A phenylalanine sits on a strand of the SMI1/KNR4 family protein from Collinsella aerofaciens, amid a hydrophobic patch bordered by polar loops. That surface is the target for a 63-residue, three-helix minibinder.

Target sequence: MSDVYQGLSGLPNFRCLGAADSGAITEAEAKLGLSFSKEYRSYLESCSFASVNGHELTGICKSPRLDVVGATRAERGNWPDIDPAWYVLERTGVDGIVAWQDADGIVYFSIPGSGYMVVCDSLLEYVKR

Starting binder: MKKFKDEEEYEEYFEGYGYEAYKEIKRKIIVDILKEGLERAEKNPGSKIDIEALKEFIERLEQ

A model of the two together, with the target as the first chain:
Amino acid sequence: MSDVYQGLSGLPNFRCLGAADSGAITEAEAKLGLSFSKEYRSYLESCSFASVNGHELTGICKSPRLDVVGATRAERGNWPDIDPAWYVLERTGVDGIVAWQDADGIVYFSIPGSGYMVVCDSLLEYVKR
Amino acid sequence: MKKFKDEEEYEEYFEGYGYEAYKEIKRKIIVDILKEGLERAEKNPGSKIDIEALKEFIERLEQ
Repeated sequence: MSDVYQGLSGLPNFRCLGAADSGAITEAEAKLGLSFSKEYRSYLESCSFASVNGHELTGICKSPRLDVVGATRAERGNWPDIDPAWYVLERTGVDGIVAWQDADGIVYFSIPGSGYMVVCDSLLEYVKR
Repeated sequence: MKKFKDEEEYEEYFEGYGYEAYKEIKRKIIVDILKEGLERAEKNPGSKIDIEALKEFIERLEQ
């Protein structure tokens, strides 16, 4: 049981689907042309998708809104200057704000009309908010 | 903790939570994050974020 999963399971309203196949995770990285952070990969290895503490995270899903490949491709279209190494961590649903993550685990917001900002430095810190 | 067998079962559980309360909680979390980022941007002259646009964005969220 991963440290990421243990951290998530200790938070309110933790709900998840079963682990994603390792090959599907690697394929998602290849399709997007980037590397997931170790934390995000570990999360997917425990939960193909999860919601927790008011956050609905992307994952390996059939649903385009929750699938990390689908969500990232869609939001790259909405944010043409976005760093190509960032993948969508959460489409917040709050006035067009999108949460992104990079291979080092840094979480960013893209904010319509305002630009981009660093939020925090890990998935667990992000969902604890 | 709840593990679901598929995405359809997940969606049914989502509807069991008060949607408006959930949305409002997320909005408040987002406002706090944006205010923290605004504070950092005001102290960092090399910031790439549009400070005035961000202030206006935050004001709209707080209405």

Every structure and outcome here is a computer prediction, untested by experiment. Each mutant is built on the best design so far, the current lead, and compared with it. The starting binder holds that role first.

## K5E and I30L

Binder K5 grazes target L17, while I30 rests on target T92, V94 and F109. What do K5E and I30L do?

Predicted binding is about unchanged, so neither is kept. L30 adds target I97, but binder L34 loses target I97 and M117, suggesting that packing is merely redistributed.

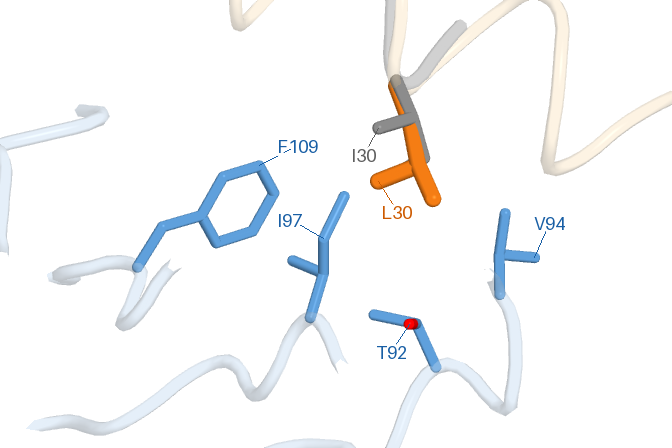
I30L beside target T92, V94, I97 and F109, with the old side chain gray, the new one orange and target residues blue. The close-ups each come from a single predicted structure, whose polar contacts are dashed; a bond that most other predictions lack is treated as absent in the text.

## K2I and D50L

Binder K2 pairs backbones with target F14 and C16, as D50 does with target S114. How do K2I and D50L fare?

They are predicted to weaken binding and are dropped. I2 keeps its backbone bonds, but L50 only skims S114, so a loosened loop is the likelier cause.

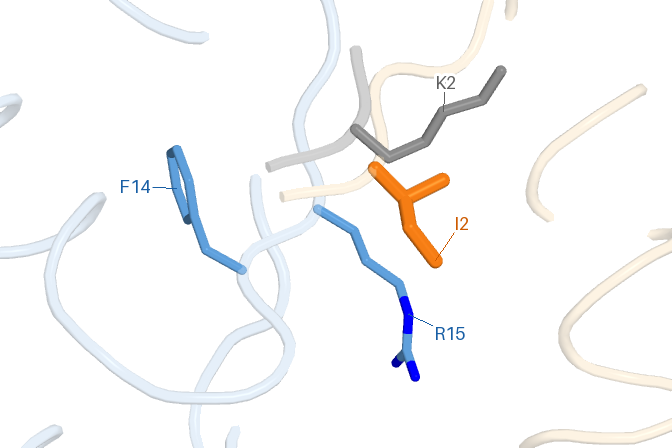
K2I beside target F14 and R15.

## E11D and D50W

Binder E11 forms a salt bridge with target R65, and D50 holds target S114. What follows from E11D and D50W?

This mutant is expected to be a weaker binder. It cannot be placed reliably on the target, so contacts offer no explanation.

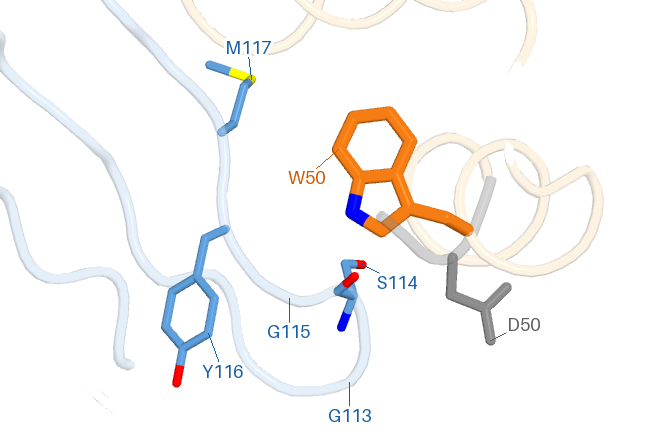
D50W beside target residues G113 through M117.

## L38M and K48Q

Binder L38 and K48 lightly brush target M117 and S114, respectively. Do L38M and K48Q matter?

Expected affinity hardly moves, and the current lead stays. Both replacements remain at the fringe, which probably explains the tolerance.

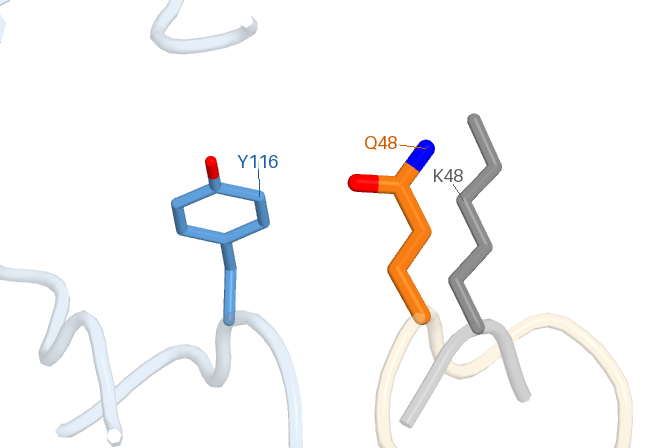
K48Q beside target Y116.

## E11F and I33S

Binder E11 pairs with target R65, and I33 lies against target F109, V119 and R129. What about E11F with I33S?

The pair is expected to reduce affinity. F11 trades the salt bridge for contact with target S63 and L66, while S33 hydrogen-bonds to R129 but leaves V119. Lost charge pairing or thinner hydrophobic cover could be responsible.

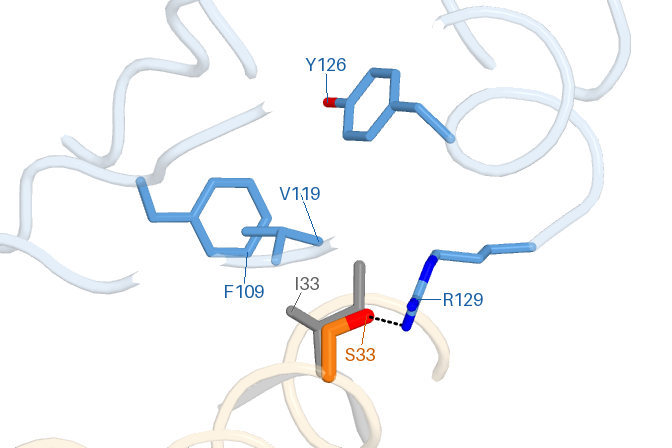
I33S among target F109, V119, Y126 and R129.

## E11W and L54R

Binder L54 touches target M117 and bonds through its backbone to target S114. What if L54R accompanies E11W, which replaces the partner of target R65?

Binding is predicted to weaken. W11 meets target L66, and R54 hydrogen-bonds to target S114 and Y116. These gains may not repay losing a salt bridge and putting a charge against hydrophobic target I111.

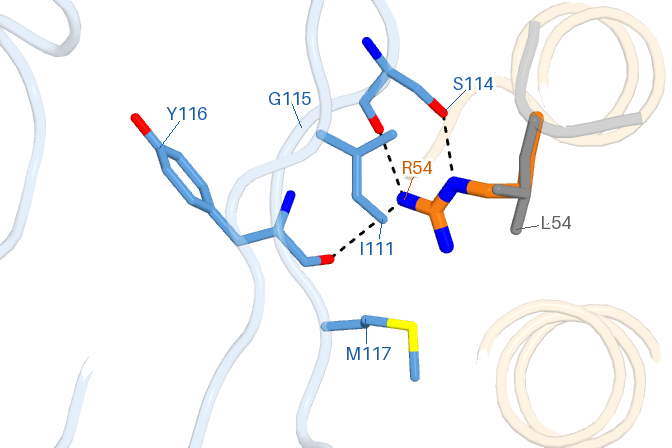
L54R near target I111, S114, Y116 and M117.

## D6Y and L54M

Binder D6 skims target L17, and L54 leans on target M117. How does D6Y with L54M compare?

Predicted affinity is similar, and neither is adopted. Y6 stays peripheral, while M54 meets target I111 and retains the bond to target S114. Methionine seems a reasonable hydrophobic stand-in.

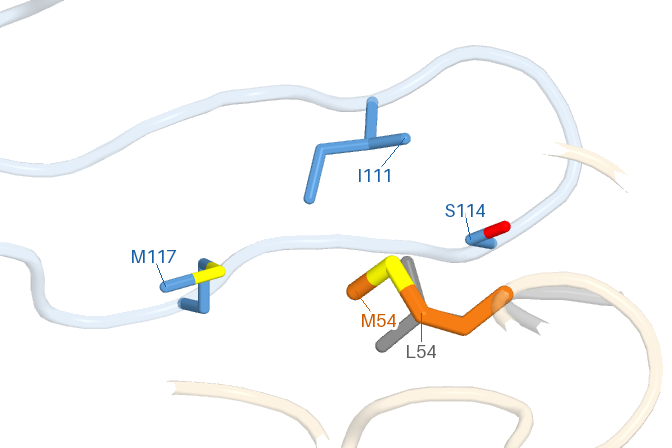
L54M beside target I111, S114 and M117.

## G37A and A53Q

Binder G37 just reaches target M117, and A53 sits against target S114, bonding through its backbone. What happens with G37A and A53Q?

A weaker binder is expected. No dependable bound arrangement emerges, so crowding at these small residues is only a guess.

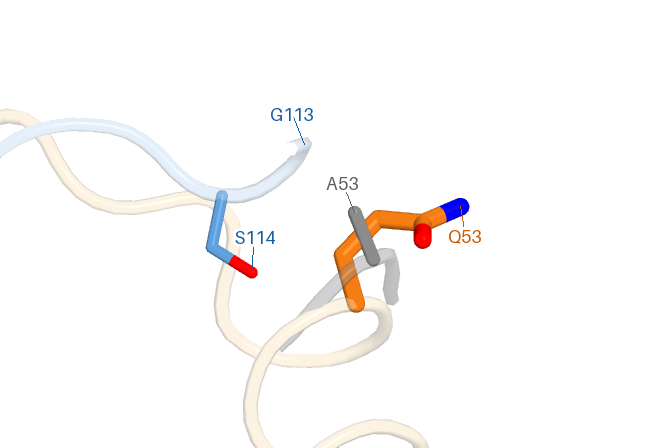
A53Q beside target G113 and S114.

## F4H and E36Q

Binder F4 lies on target R15, and E36 makes a salt bridge with target R129. What do F4H and E36Q change?

Predicted binding holds roughly steady, leaving the current lead in place. H4 hydrogen-bonds to R15 and Q36 to R129, so keeping both partners may be enough.

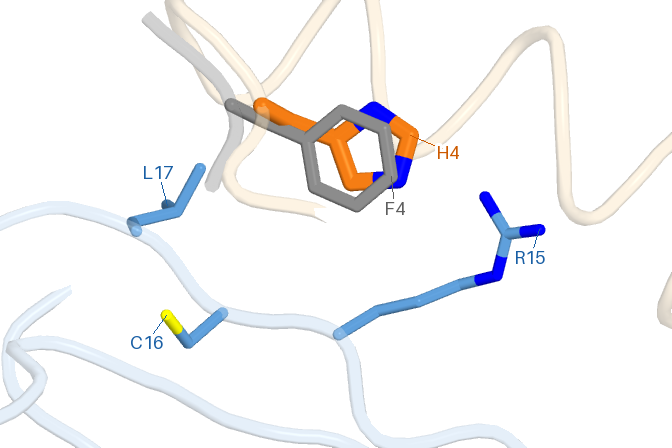
F4H beside target R15, C16 and L17.

## K26L and L54P

Binder K26 pairs with target E90 and bonds to the backbone of target T92, while L54 bonds to target S114. Where do K26L and L54P take things?

Together they are predicted to weaken binding. L26 settles against target H55, T92 and V94. P54 loses the S114 bond, a plausible cause, since proline has no backbone hydrogen to donate.

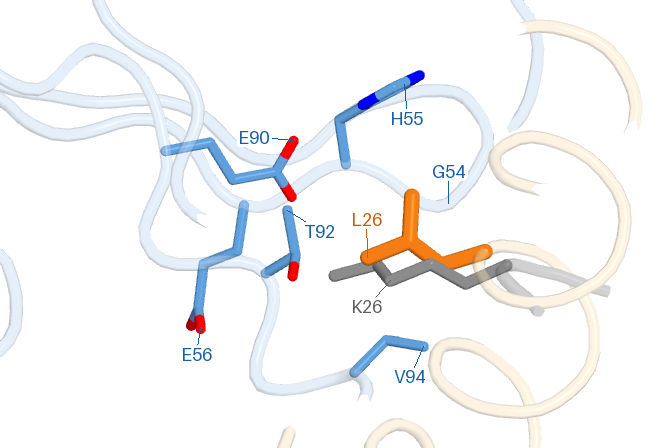
K26L among target H55, E90, T92 and V94.

## K48Y and F57Y

Binder K48 makes glancing contact with target S114, while F57 sits against target D95, I97, I111 and P112. How do K48Y and F57Y play out?

The two tyrosines are expected to reduce affinity, so the current lead stays. Y48 rests on target Y116, and Y57 keeps the old neighbors while hydrogen-bonding to D95. Binder L34 and L54 both lose target M117, but they also do so with K5E and I30L at no predicted cost, so the contacts give no clear explanation.

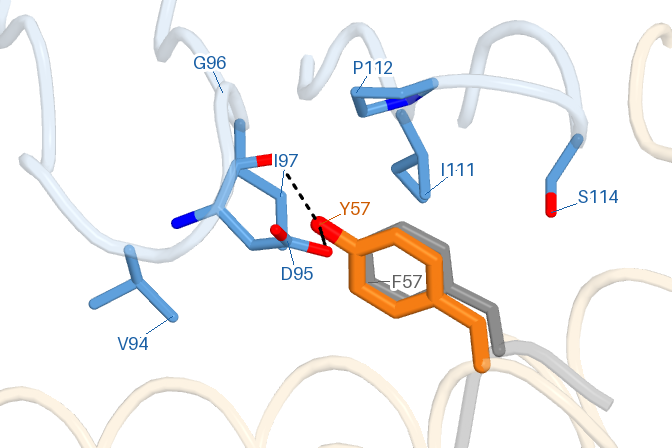
F57Y among target D95, I97, I111 and P112.

## F14W and K26I

The binder's own F14 grazes target R15, and K26 engages target E90, T92 and V94. What comes of F14W with K26I?

This mutant is expected to be a stronger binder and becomes the current lead. I26 contacts target H55 and T92, while W14 only brushes target S51 and E56. Binder Y19 gains a hydrogen bond to E56, and binder Y22 reaches target N13. The region may sit more snugly, though neither substitution can claim sole credit.

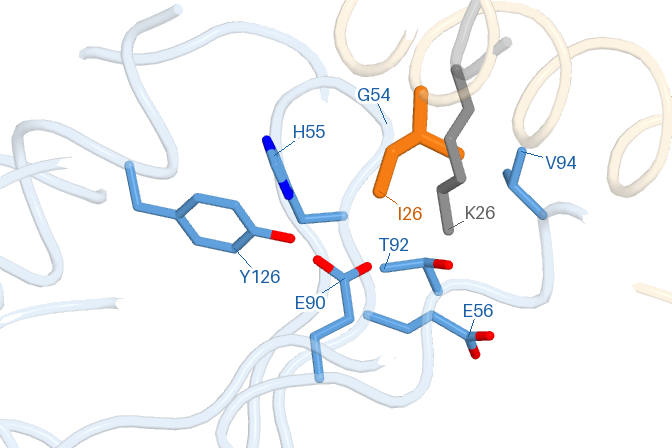
K26I among target H55, E90, T92 and V94.

## Y22F and I26K

Binder Y22 hydrogen-bonds to the target backbone at V52, G54 and H55, and I26 touches target H55 and T92. What if Y22F and I26K come together?

Affinity is expected to fall. K26 regains target E90, but F22, lacking a hydroxyl, loses those bonds and keeps only G54. The salt bridge apparently cannot compensate.

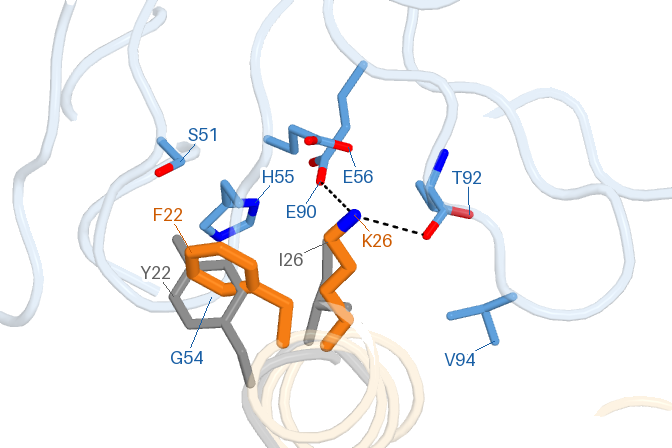
I26K and Y22F near target G54, H55, E90 and T92.

## Y13W and I30V

Binder Y13 touches and hydrogen-bonds to target R15, while I30 covers target T92, V94 and F109. How do Y13W and I30V perform?

They are predicted to strengthen binding, and both carry forward. W13 lies on R15 without the hydrogen bond, V30 keeps the same partners, and binder E7 and Y10 reach target L17. A broader ring and a smaller branched side chain may let the helices settle better.

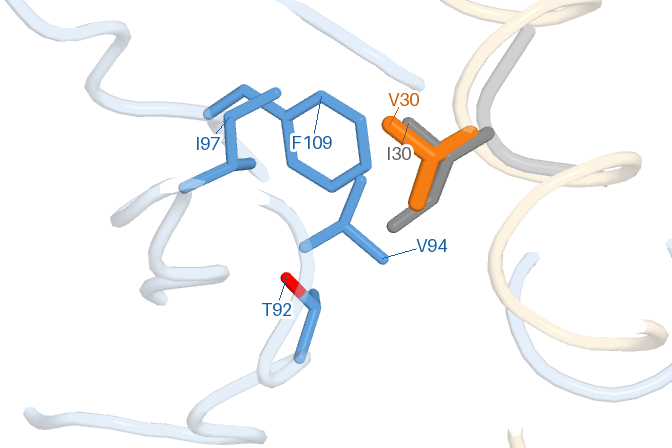
I30V beside target T92, V94, I97 and F109.

## K2I and I33M

Binder K2 pairs with the backbone of target F14 and C16, and I33 contacts target F109, V119 and R129. What results from K2I with I33M?

The combination is expected to reduce affinity. I2 preserves its bonds and M33 adds target Y126, though binder Y10 loses packing against target L17 and S51. The local contacts leave the outcome unexplained.

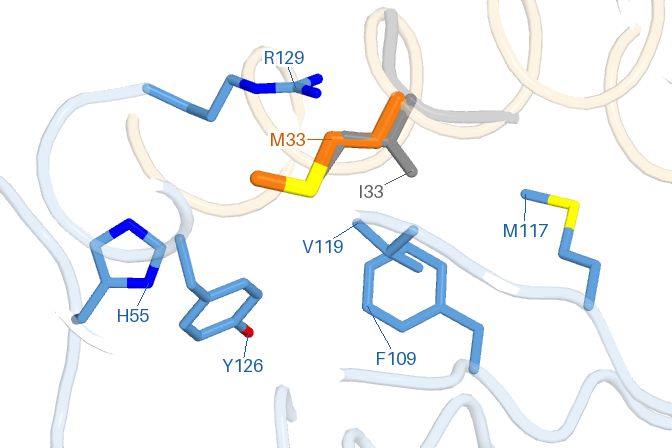
I33M among target F109, V119, Y126 and R129.

## L34F and D50Y

Binder L34 nestles among target I97, F109, I111 and M117, while D50 bonds to target S114. What do L34F and D50Y bring?

Weaker binding is predicted. F34 keeps the same neighbors, but Y50 loses the backbone bond and binder I49 slips from target S114, G115 and Y116. Loop disruption again looks likely.

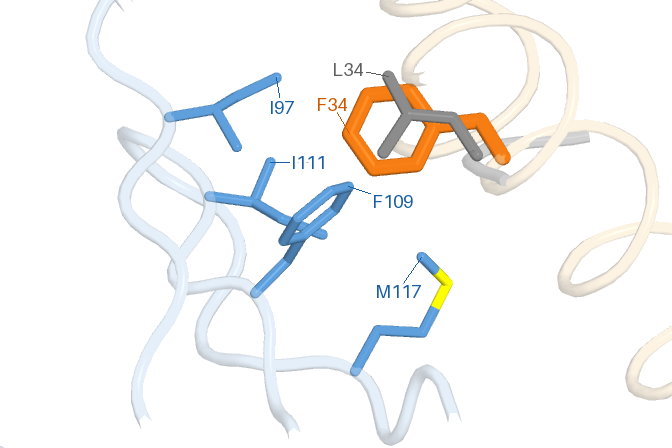
L34F among target I97, F109, I111 and M117.

## M1N and F4Y

Binder M1 rests on target F14, and F4 on target R15 and L17. What is the effect of M1N and F4Y?

The substitutions are expected to enhance affinity, and both are kept. N1 hydrogen-bonds to the backbone of target S9 and F14, and Y4 to R15. These bonds may secure the binder's N-terminus, although H4 also bonds to R15 in a mutant with no predicted gain.

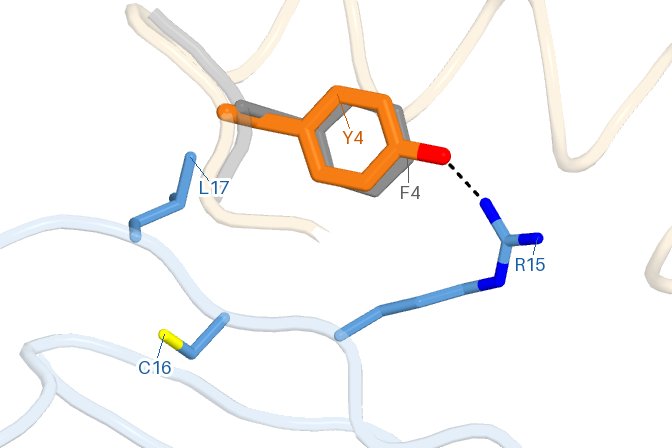
F4Y beside target R15, C16 and L17.

## What this target wants

The best design combines M1N, F4Y, Y13W, F14W, K26I and I30V, and is expected to be a far stronger binder than the start.

Final sequence: NKKYKDEEEYEEWWEGYGYEAYKEIIRKIVVDILKEGLERAEKNPGSKIDIEALKEFIERLEQ

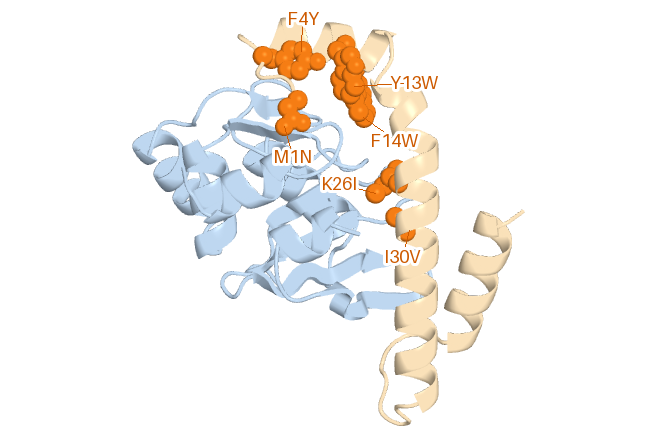
The final complex, with the target pale blue, the binder pale orange and substituted side chains as orange spheres.

The predictions favor a hydrophobic core of binder I26, V30, I33, L34 and F57 over target H55, V94, I97, F109 and I111. They also favor aromatics at binder positions 4, 13 and 14, tyrosine at 22, and a hydrogen-bonding N1 beside the backbone pairing with target F14 and C16.

They support keeping binder E11 for target R65, and D50 and a nonpolar residue with a free backbone NH at 54 for target S114. They argue against bulky hydrophobics at 50, proline or arginine at 54, tyrosine at 57, and serine or methionine at 33. Because substitutions come in pairs, each preference remains an inference.